# Recognizing an acidic surface on an anti-anti-sigma factor

Carboxylates are well solvated, and an antibody that covers them must replace the lost water with hydrogen bonds or countercharges. That is the problem posed by this anti-anti-sigma factor from an unclassified Streptomyces, where an acidic helix lies beside a strand and loops of mixed character. All structures and outcomes here are computed predictions, untested in the laboratory.

Target: MTDAPPARILRLSSTLIGPDALKITVRGELDVDSAPEFQDAVAEQLTAHAGLRSLHVDCGGLALCDSMGLSALLMVHRRTSTLGVRLHLEERPPALDRLLTVTGTLEHLTAPPVPPRLPLH

Starting antibody Fv: VH: EVKLVESGGGLVQPGGSLSLSCAASGFTFSNKYMTWVRQPPGKALEWLALIRSEANGDTTEYSASVKGRFTISRDNSQSILYLQMNALRAEDSATYYCTRFNLLESRYDYWGQGTTLTVSS VL: DIQMTQSPASLSVSVGETVTITCRATKNIRKRLAWYQQKQGRSPQLLVYAADELADGVPSRFSGSGSGTQFSLRINSLQSEDFGNYYCQHRSYLRATFGGGTKLEIK

Modelled complex:
Amino acid sequence: MTDAPPARILRLSSTLIGPDALKITVRGELDVDSAPEFQDAVAEQLTAHAGLRSLHVDCGGLALCDSMGLSALLMVHRRTSTLGVRLHLEERPPALDRLLTVTGTLEHLTAPPVPPRLPLH
Amino acid sequence: EVKLVESGGGLVQPGGSLSLSCAASGFTFSNKYMTWVRQPPGKALEWLALIRSEANGDTTEYSASVKGRFTISRDNSQSILYLQMNALRAEDSATYYCTRFNLLESRYDYWGQGTTLTVSS
Amino acid sequence: DIQMTQSPASLSVSVGETVTITCRATKNIRKRLAWYQQKQGRSPQLLVYAADELADGVPSRFSGSGSGTQFSLRINSLQSEDFGNYYCQHRSYLRATFGGGTKLEIK
């Protein structure tokens, strides 16, 4: 079953789905033009909602994610990991799953956050 | 309630300098992008400058018409947006508005009432 | 550089008429266009974003359309409170450009 036709312009919404869980819904294209907006919006939401344990990105309305979109997802994952917030990429379209699989990033982006590394030296 | 109040407008000679301020209340100022827009009497709106949120580094963007002459800045502890204007010209005469940019909805969602600058000999 | 050209520059119409104002972009901007209303002595107010999405609280007699390089704002059944200036606006990430405006005068 397909979702509603995806908007071409990136559009985001944000909803608390629990006392420490935030959902961001993504619609449209995540590419060179919109990837910076996505990263910025997520950073603002994480700052506005201190104490989150999880961030849920609903990708069901995502019409396109190219290599710049992937880079934005990786940067979001880095930010959530630094904050100890678990990232969930939900409702991933088949094209996104293929991109994450081909690039070897699926497990990285969907695994629970790891503790900060201690220096090995 | 969100409120934006500009001040600091006045009469200045060509080549002079003036600093505008915008007092913000009713939201977490440091979490929002802020923008200056001007409107010469009887003419169109003109976007001038944007400053990013603290979460995104407080970095700035300028229109070509003011780059090098104007500086946007913010005091996040006092919730004040600034516009330092140097090398003023007659064409800089305008009402200056501060406005808040909503990254999620990709739009300017609150505007001040404006402060008026007149540059004349 | 993206330029926005509005037409007409001014329009004089009667209450109850339907008006259409247009905005052209020099490049394909997809649906990255907003419409603002500004009444005299007031700050701008958002009417439409994403080319065709009505902002909250805006009467349904306003509608936006278009994609690519050509956009329109339509006002059905014009009311006396609708007079003023109308601006289209394109935004790309951190930067914005406004159109030259359309002055709507009501007889």

Residues are numbered sequentially along each chain. Each candidate is built from, and compared with, the template: the best design so far.

## The helix around target Asp40

The first candidate changes heavy-chain arginine 52 to lysine and ranks better, becoming the template. Both side chains form a salt bridge from CDR-H2 to target Asp40, so the contacts do not explain the gain. Lysine's more compact charged group may fit this spot more easily.

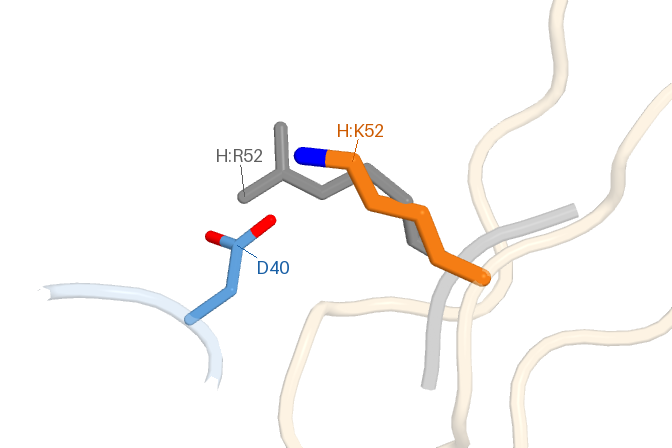
Heavy-chain arginine 52 to lysine beside target Asp40, with the old side chain gray, the new one orange and target residues blue. Here and below, any dashes link polar atoms that lie close in one sampled model; a bond that most other predictions lack is treated as absent in the text.

Mutating heavy-chain lysine 52 to tyrosine together with light-chain tyrosine 93 to isoleucine ranks far worse. No reliable binding mode emerges. In the template, Lys52 pairs with target Asp40, while Tyr93, in CDR-L3, hydrogen-bonds to it and lies against target Pro36 and Glu37. Removing both polar partners may leave the carboxylate poorly compensated.

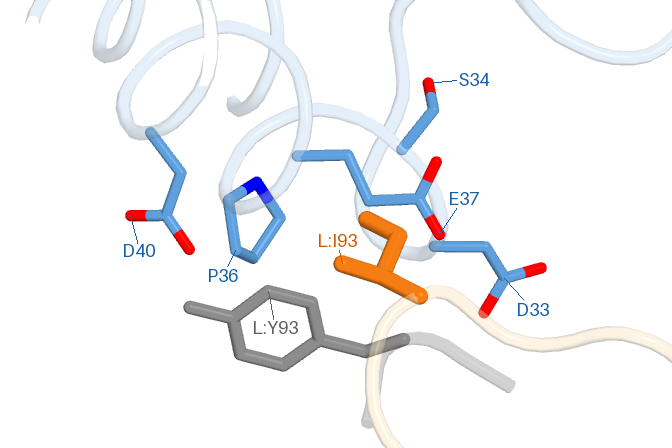
Light-chain tyrosine 93 to isoleucine, overlaid on the earlier pose, near target Pro36, Glu37 and Asp40.

With light-chain aspartate 52 to asparagine and tyrosine 93 to phenylalanine, the ranking is essentially unchanged, and the template stays. Asn52 gives up a salt bridge to target Arg8. Phe93 keeps the ring's packing but cannot hydrogen-bond to target Asp40, suggesting that the hydroxyl is dispensable.

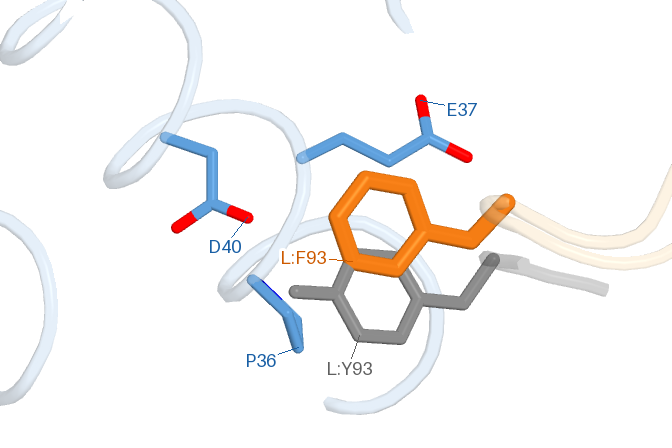
Light-chain tyrosine 93 to phenylalanine beside target Pro36, Glu37 and Asp40.

Light-chain tyrosine 93 to phenylalanine, now paired with heavy-chain asparagine 31 to tyrosine, again ranks level with the template and is not kept. Asn31 only grazes the helix, whereas Tyr31 rests on target Thr47 and Ala48. Heavy-chain Lys32 gains a salt bridge to target Glu44 as heavy-chain Ser53 loses its hold there, perhaps an even exchange.

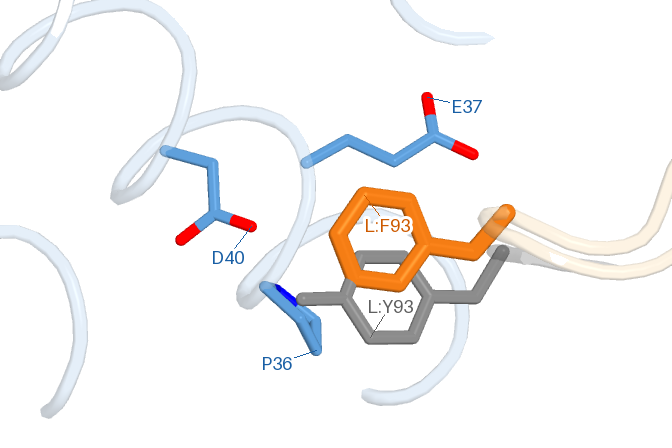
Light-chain tyrosine 93 to phenylalanine with target Pro36, Glu37 and Asp40.

A candidate combining heavy-chain serine 53 to lysine and leucine 103 to isoleucine with light-chain aspartate 52 to threonine and tyrosine 93 to proline is predicted to bind far worse. It cannot be placed with confidence. The mutations disturb Ser53's hydrogen bond to target Glu44, Leu103's packing on target Asp40, Ala41 and Glu44, the salt bridge to target Arg8 and the aromatic contact. Their effects cannot be separated.

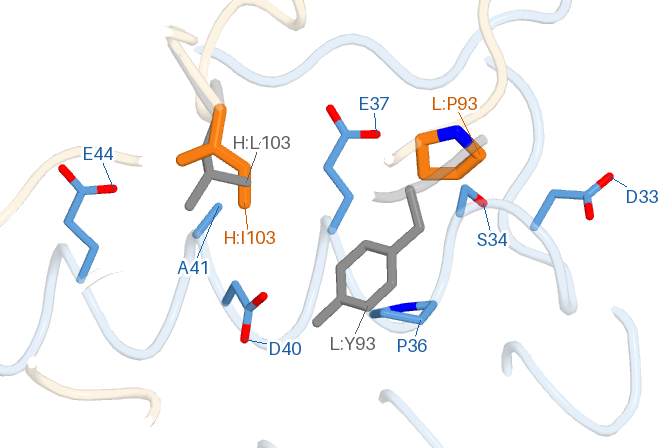
Heavy-chain leucine 103 to isoleucine and light-chain tyrosine 93 to proline near target Pro36, Glu37, Asp40, Ala41 and Glu44.

Heavy-chain glutamate 105 to tyrosine plus light-chain tyrosine 93 to leucine makes little difference to the ranking, and neither is retained. Tyr105 reaches target Ser13, where the glutamate merely brushed neighboring Leu12. Leu93 still covers target Pro36 and Glu37 but leaves Asp40, so an aromatic ring appears optional here.

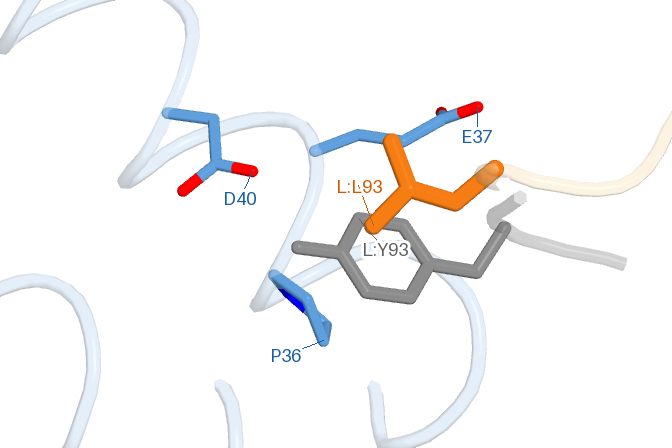
Light-chain tyrosine 93 to leucine beside target Pro36, Glu37 and Asp40.

## Charged residues across the site

Heavy-chain leucine 103 to asparagine, joined by light-chain arginine 30 to tyrosine, alanine 50 to valine and arginine 91 to tyrosine, ranks far worse. The pose shifts. Asn103 hydrogen-bonds to target Glu44 but abandons Asp40 and Ala41, and Val50 loosens the contact with target Ile9. Neither tyrosine finds a steady partner, whereas Arg30 paired with target Glu29 and Asp31, and Arg91 with target Glu37. Losing these countercharges plausibly contributes.

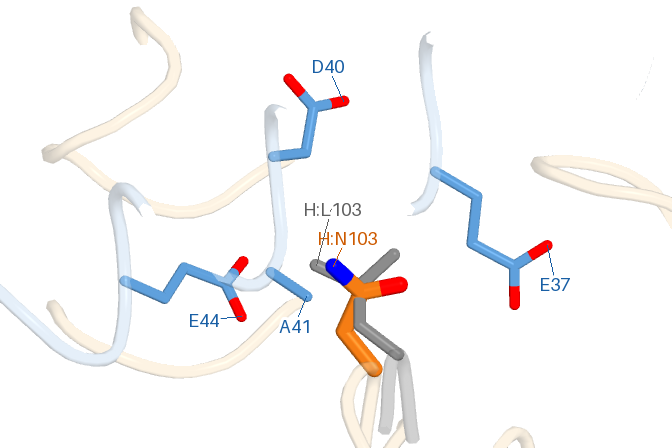
Heavy-chain leucine 103 to asparagine near target Glu37, Asp40, Ala41 and Glu44.

Changing light-chain tyrosine 49 to histidine, in the framework, is predicted to leave binding about the same, and the template stands. Tyrosine packs against target Arg11 and hydrogen-bonds to it, while the smaller histidine scarcely reaches it. A new salt bridge from heavy-chain Glu105 to that arginine may compensate.

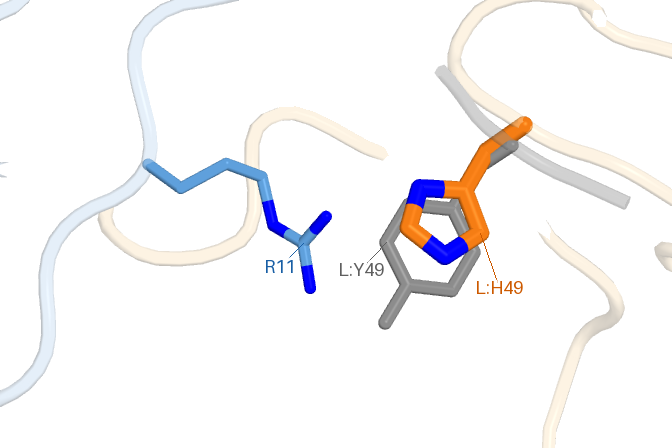
Light-chain tyrosine 49 to histidine beside target Arg11.

The candidate carrying heavy-chain asparagine 56 to glutamate and serine 106 to aspartate ranks far worse. Asn56 hydrogen-bonds to the backbone of target Asp40; Glu56 instead brings a like charge close to that residue, although it also pairs with target Arg79. Asp106 loses serine's hydrogen bond to target Glu37. Repulsion from the acidic helix is a likely cause.

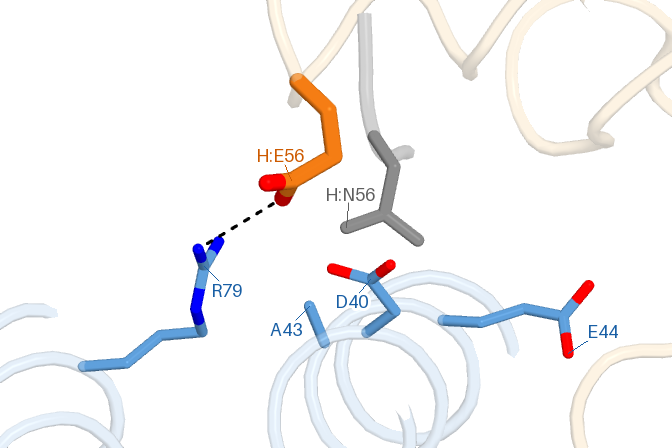
Heavy-chain asparagine 56 to glutamate among target Asp40, Ala43, Glu44 and Arg79.

When heavy-chain tyrosine 33 to isoleucine and lysine 52 to histidine accompany light-chain tyrosine 49 to leucine and tyrosine 93 to isoleucine, predicted binding is far worse. No dependable pose is found. Tyr33, Lys52 and Tyr93 all supply polar partners to target Asp40, and Tyr49 serves target Arg11. Isoleucine and leucine offer no side-chain hydrogen bonds, and histidine is usually neutral, which may explain the loss.

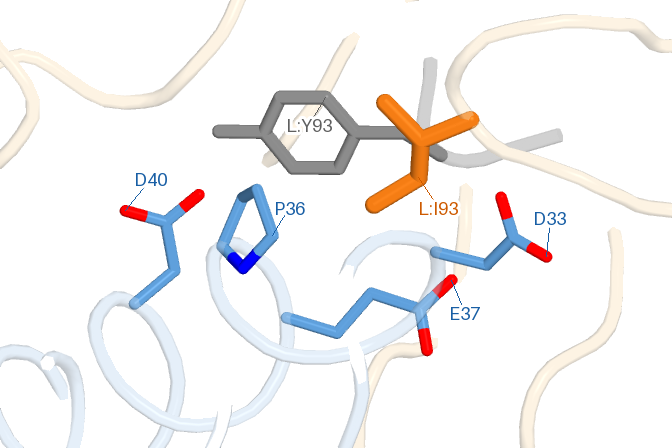
Light-chain tyrosine 93 to isoleucine near target Asp33, Pro36, Glu37 and Asp40.

Heavy-chain serine 53 to phenylalanine with light-chain tyrosine 93 to aspartate also ranks far worse. The complex has no well-defined arrangement. On the template's pose, phenylalanine would replace a small hydrogen-bond donor at target Glu44, and aspartate would face target Glu37 and Asp40. Crowding, repulsion or both could be responsible.

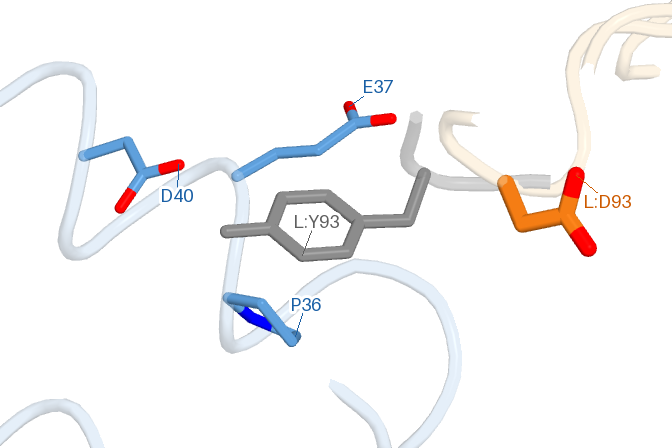
Light-chain tyrosine 93 to aspartate, overlaid on the earlier pose, near target Pro36, Glu37 and Asp40.

## The strand and loops beside the helix

Heavy-chain asparagine 31 to aspartate and leucine 104 to tryptophan together rank about the same as the template and are set aside. Asp31 remains peripheral. Leu104, in CDR-H3, contacts target Leu12; tryptophan spreads onto target Ser13, Ser14, Ile24, Ala41 and Gln45 as well, and hydrogen-bonds to Glu44. Heavy-chain Ser53 and Leu103 lose their packing on that glutamate, possibly cancelling the benefit.

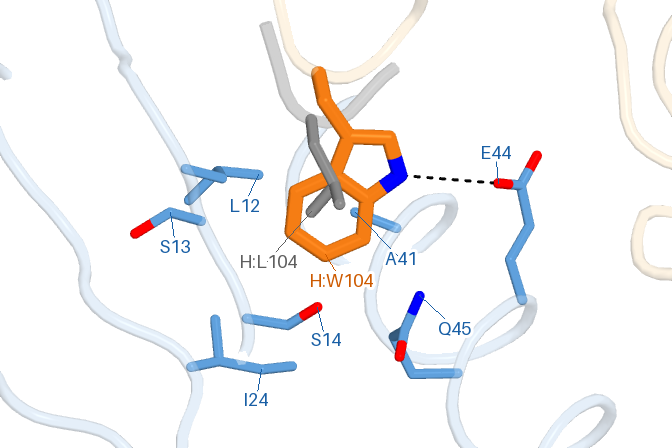
Heavy-chain leucine 104 to tryptophan among target Leu12, Ser13, Ser14, Ile24, Ala41, Glu44 and Gln45.

Pairing heavy-chain tyrosine 33 to tryptophan with light-chain arginine 30 to lysine ranks better and supplies the new template. Trp33 still rests on target Asp40, but its hydrogen bond goes to Glu44 instead. Lys30 gives up arginine's contact with target Ala7, keeps the salt bridges to Glu29 and Asp31, and adds Asp33. Both preserve chemistry suited to carboxylates, and either may account for the gain.

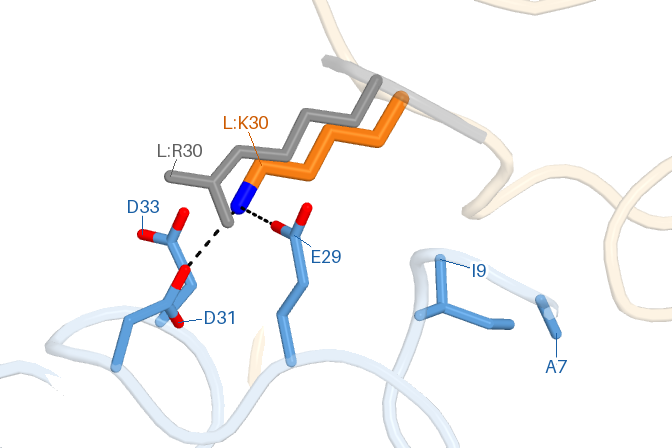
Light-chain arginine 30 to lysine near target Ala7, Ile9, Glu29, Asp31 and Asp33.

Heavy-chain lysine 32 to tyrosine, aspartate 58 to glutamate and phenylalanine 101 to leucine, combined with light-chain lysine 31 to glutamate, are predicted to bind better, and all enter the template. The heavy-chain positions make no lasting target contact before or after. Glu31 packs against target Arg8 and Ile9, where lysine only skimmed Ile9, and its charge may better suit the arginine. Heavy-chain Leu104 trades its backbone hydrogen bond with target Leu12 for packing on Ser13 and Ser14, and heavy-chain Ser106 gains a hydrogen bond to target Glu37. No single mutation can be credited.

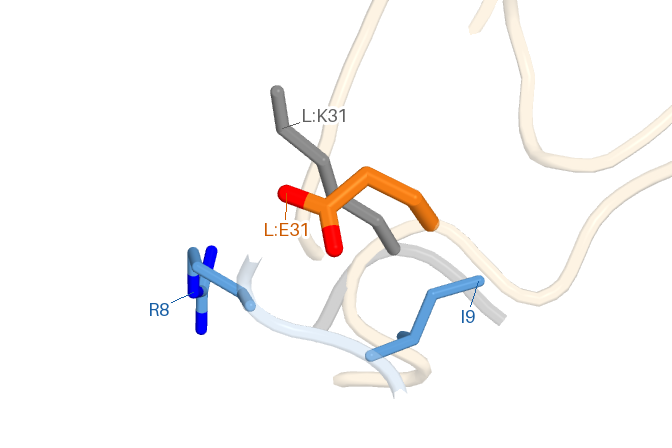
Light-chain lysine 31 to glutamate beside target Arg8 and Ile9.

## CDR-H2 against the helix

Heavy-chain lysine 52 to arginine with serine 53 to threonine ranks worse, so the template is retained. The salt bridge to target Asp40 and hydrogen bond to Glu44 both survive. However, heavy-chain Leu103 slips off target Glu44, and Leu104 leaves target Ser13 and Ser14 while regaining its backbone bond. The result agrees with the earlier preference for lysine, though threonine may contribute.

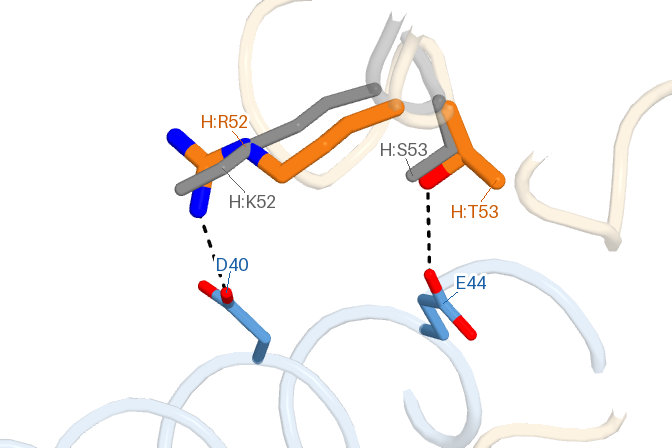
Heavy-chain lysine 52 to arginine and serine 53 to threonine beside target Asp40 and Glu44.

## The interface as a whole

The best design carries heavy-chain Tyr32, Trp33, Lys52, Glu58 and Leu101 with light-chain Lys30 and Glu31. It ranks far better than the start, with a confidently predicted interface.

Final antibody Fv: VH: EVKLVESGGGLVQPGGSLSLSCAASGFTFSNYWMTWVRQPPGKALEWLALIKSEANGETTEYSASVKGRFTISRDNSQSILYLQMNALRAEDSATYYCTRLNLLESRYDYWGQGTTLTVSS VL: DIQMTQSPASLSVSVGETVTITCRATKNIKERLAWYQQKQGRSPQLLVYAADELADGVPSRFSGSGSGTQFSLRINSLQSEDFGNYYCQHRSYLRATFGGGTKLEIK

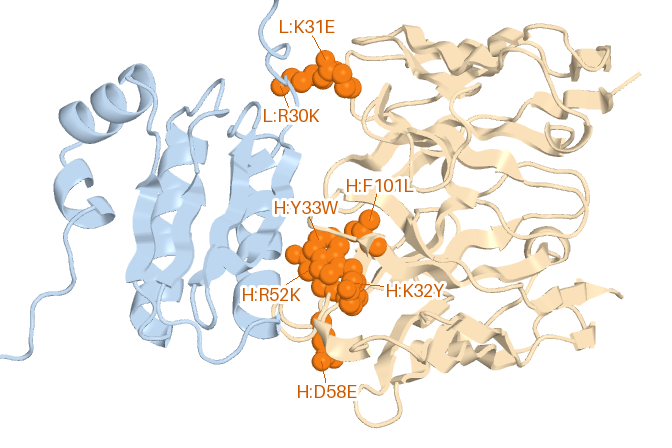
The final complex, target pale blue and antibody pale orange, with side chains that differ from the start as orange spheres.

The predictions favor cations and hydrogen-bond donors along the acidic helix. Heavy-chain Lys52 and Asn56 meet target Asp40, heavy-chain Trp33 and Ser53 meet Glu44, and light-chain Arg91 and heavy-chain Ser106 meet Glu37. Light-chain Lys30 serves the acidic loop, while light-chain Glu31, Asp52 and Glu53 face target Arg8 and Arg11. Heavy-chain Leu103 and Leu104 provide nonpolar packing, as does light-chain position 93, where tyrosine, phenylalanine and leucine all appear acceptable.

Although the evidence comes from combined mutations, the predictions argue against placing carboxylates opposite the helix, removing the cations that pair with the target's acids, enlarging heavy-chain Ser53, or using isoleucine or proline at light-chain position 93. Extra contact area alone does not ensure better predicted binding.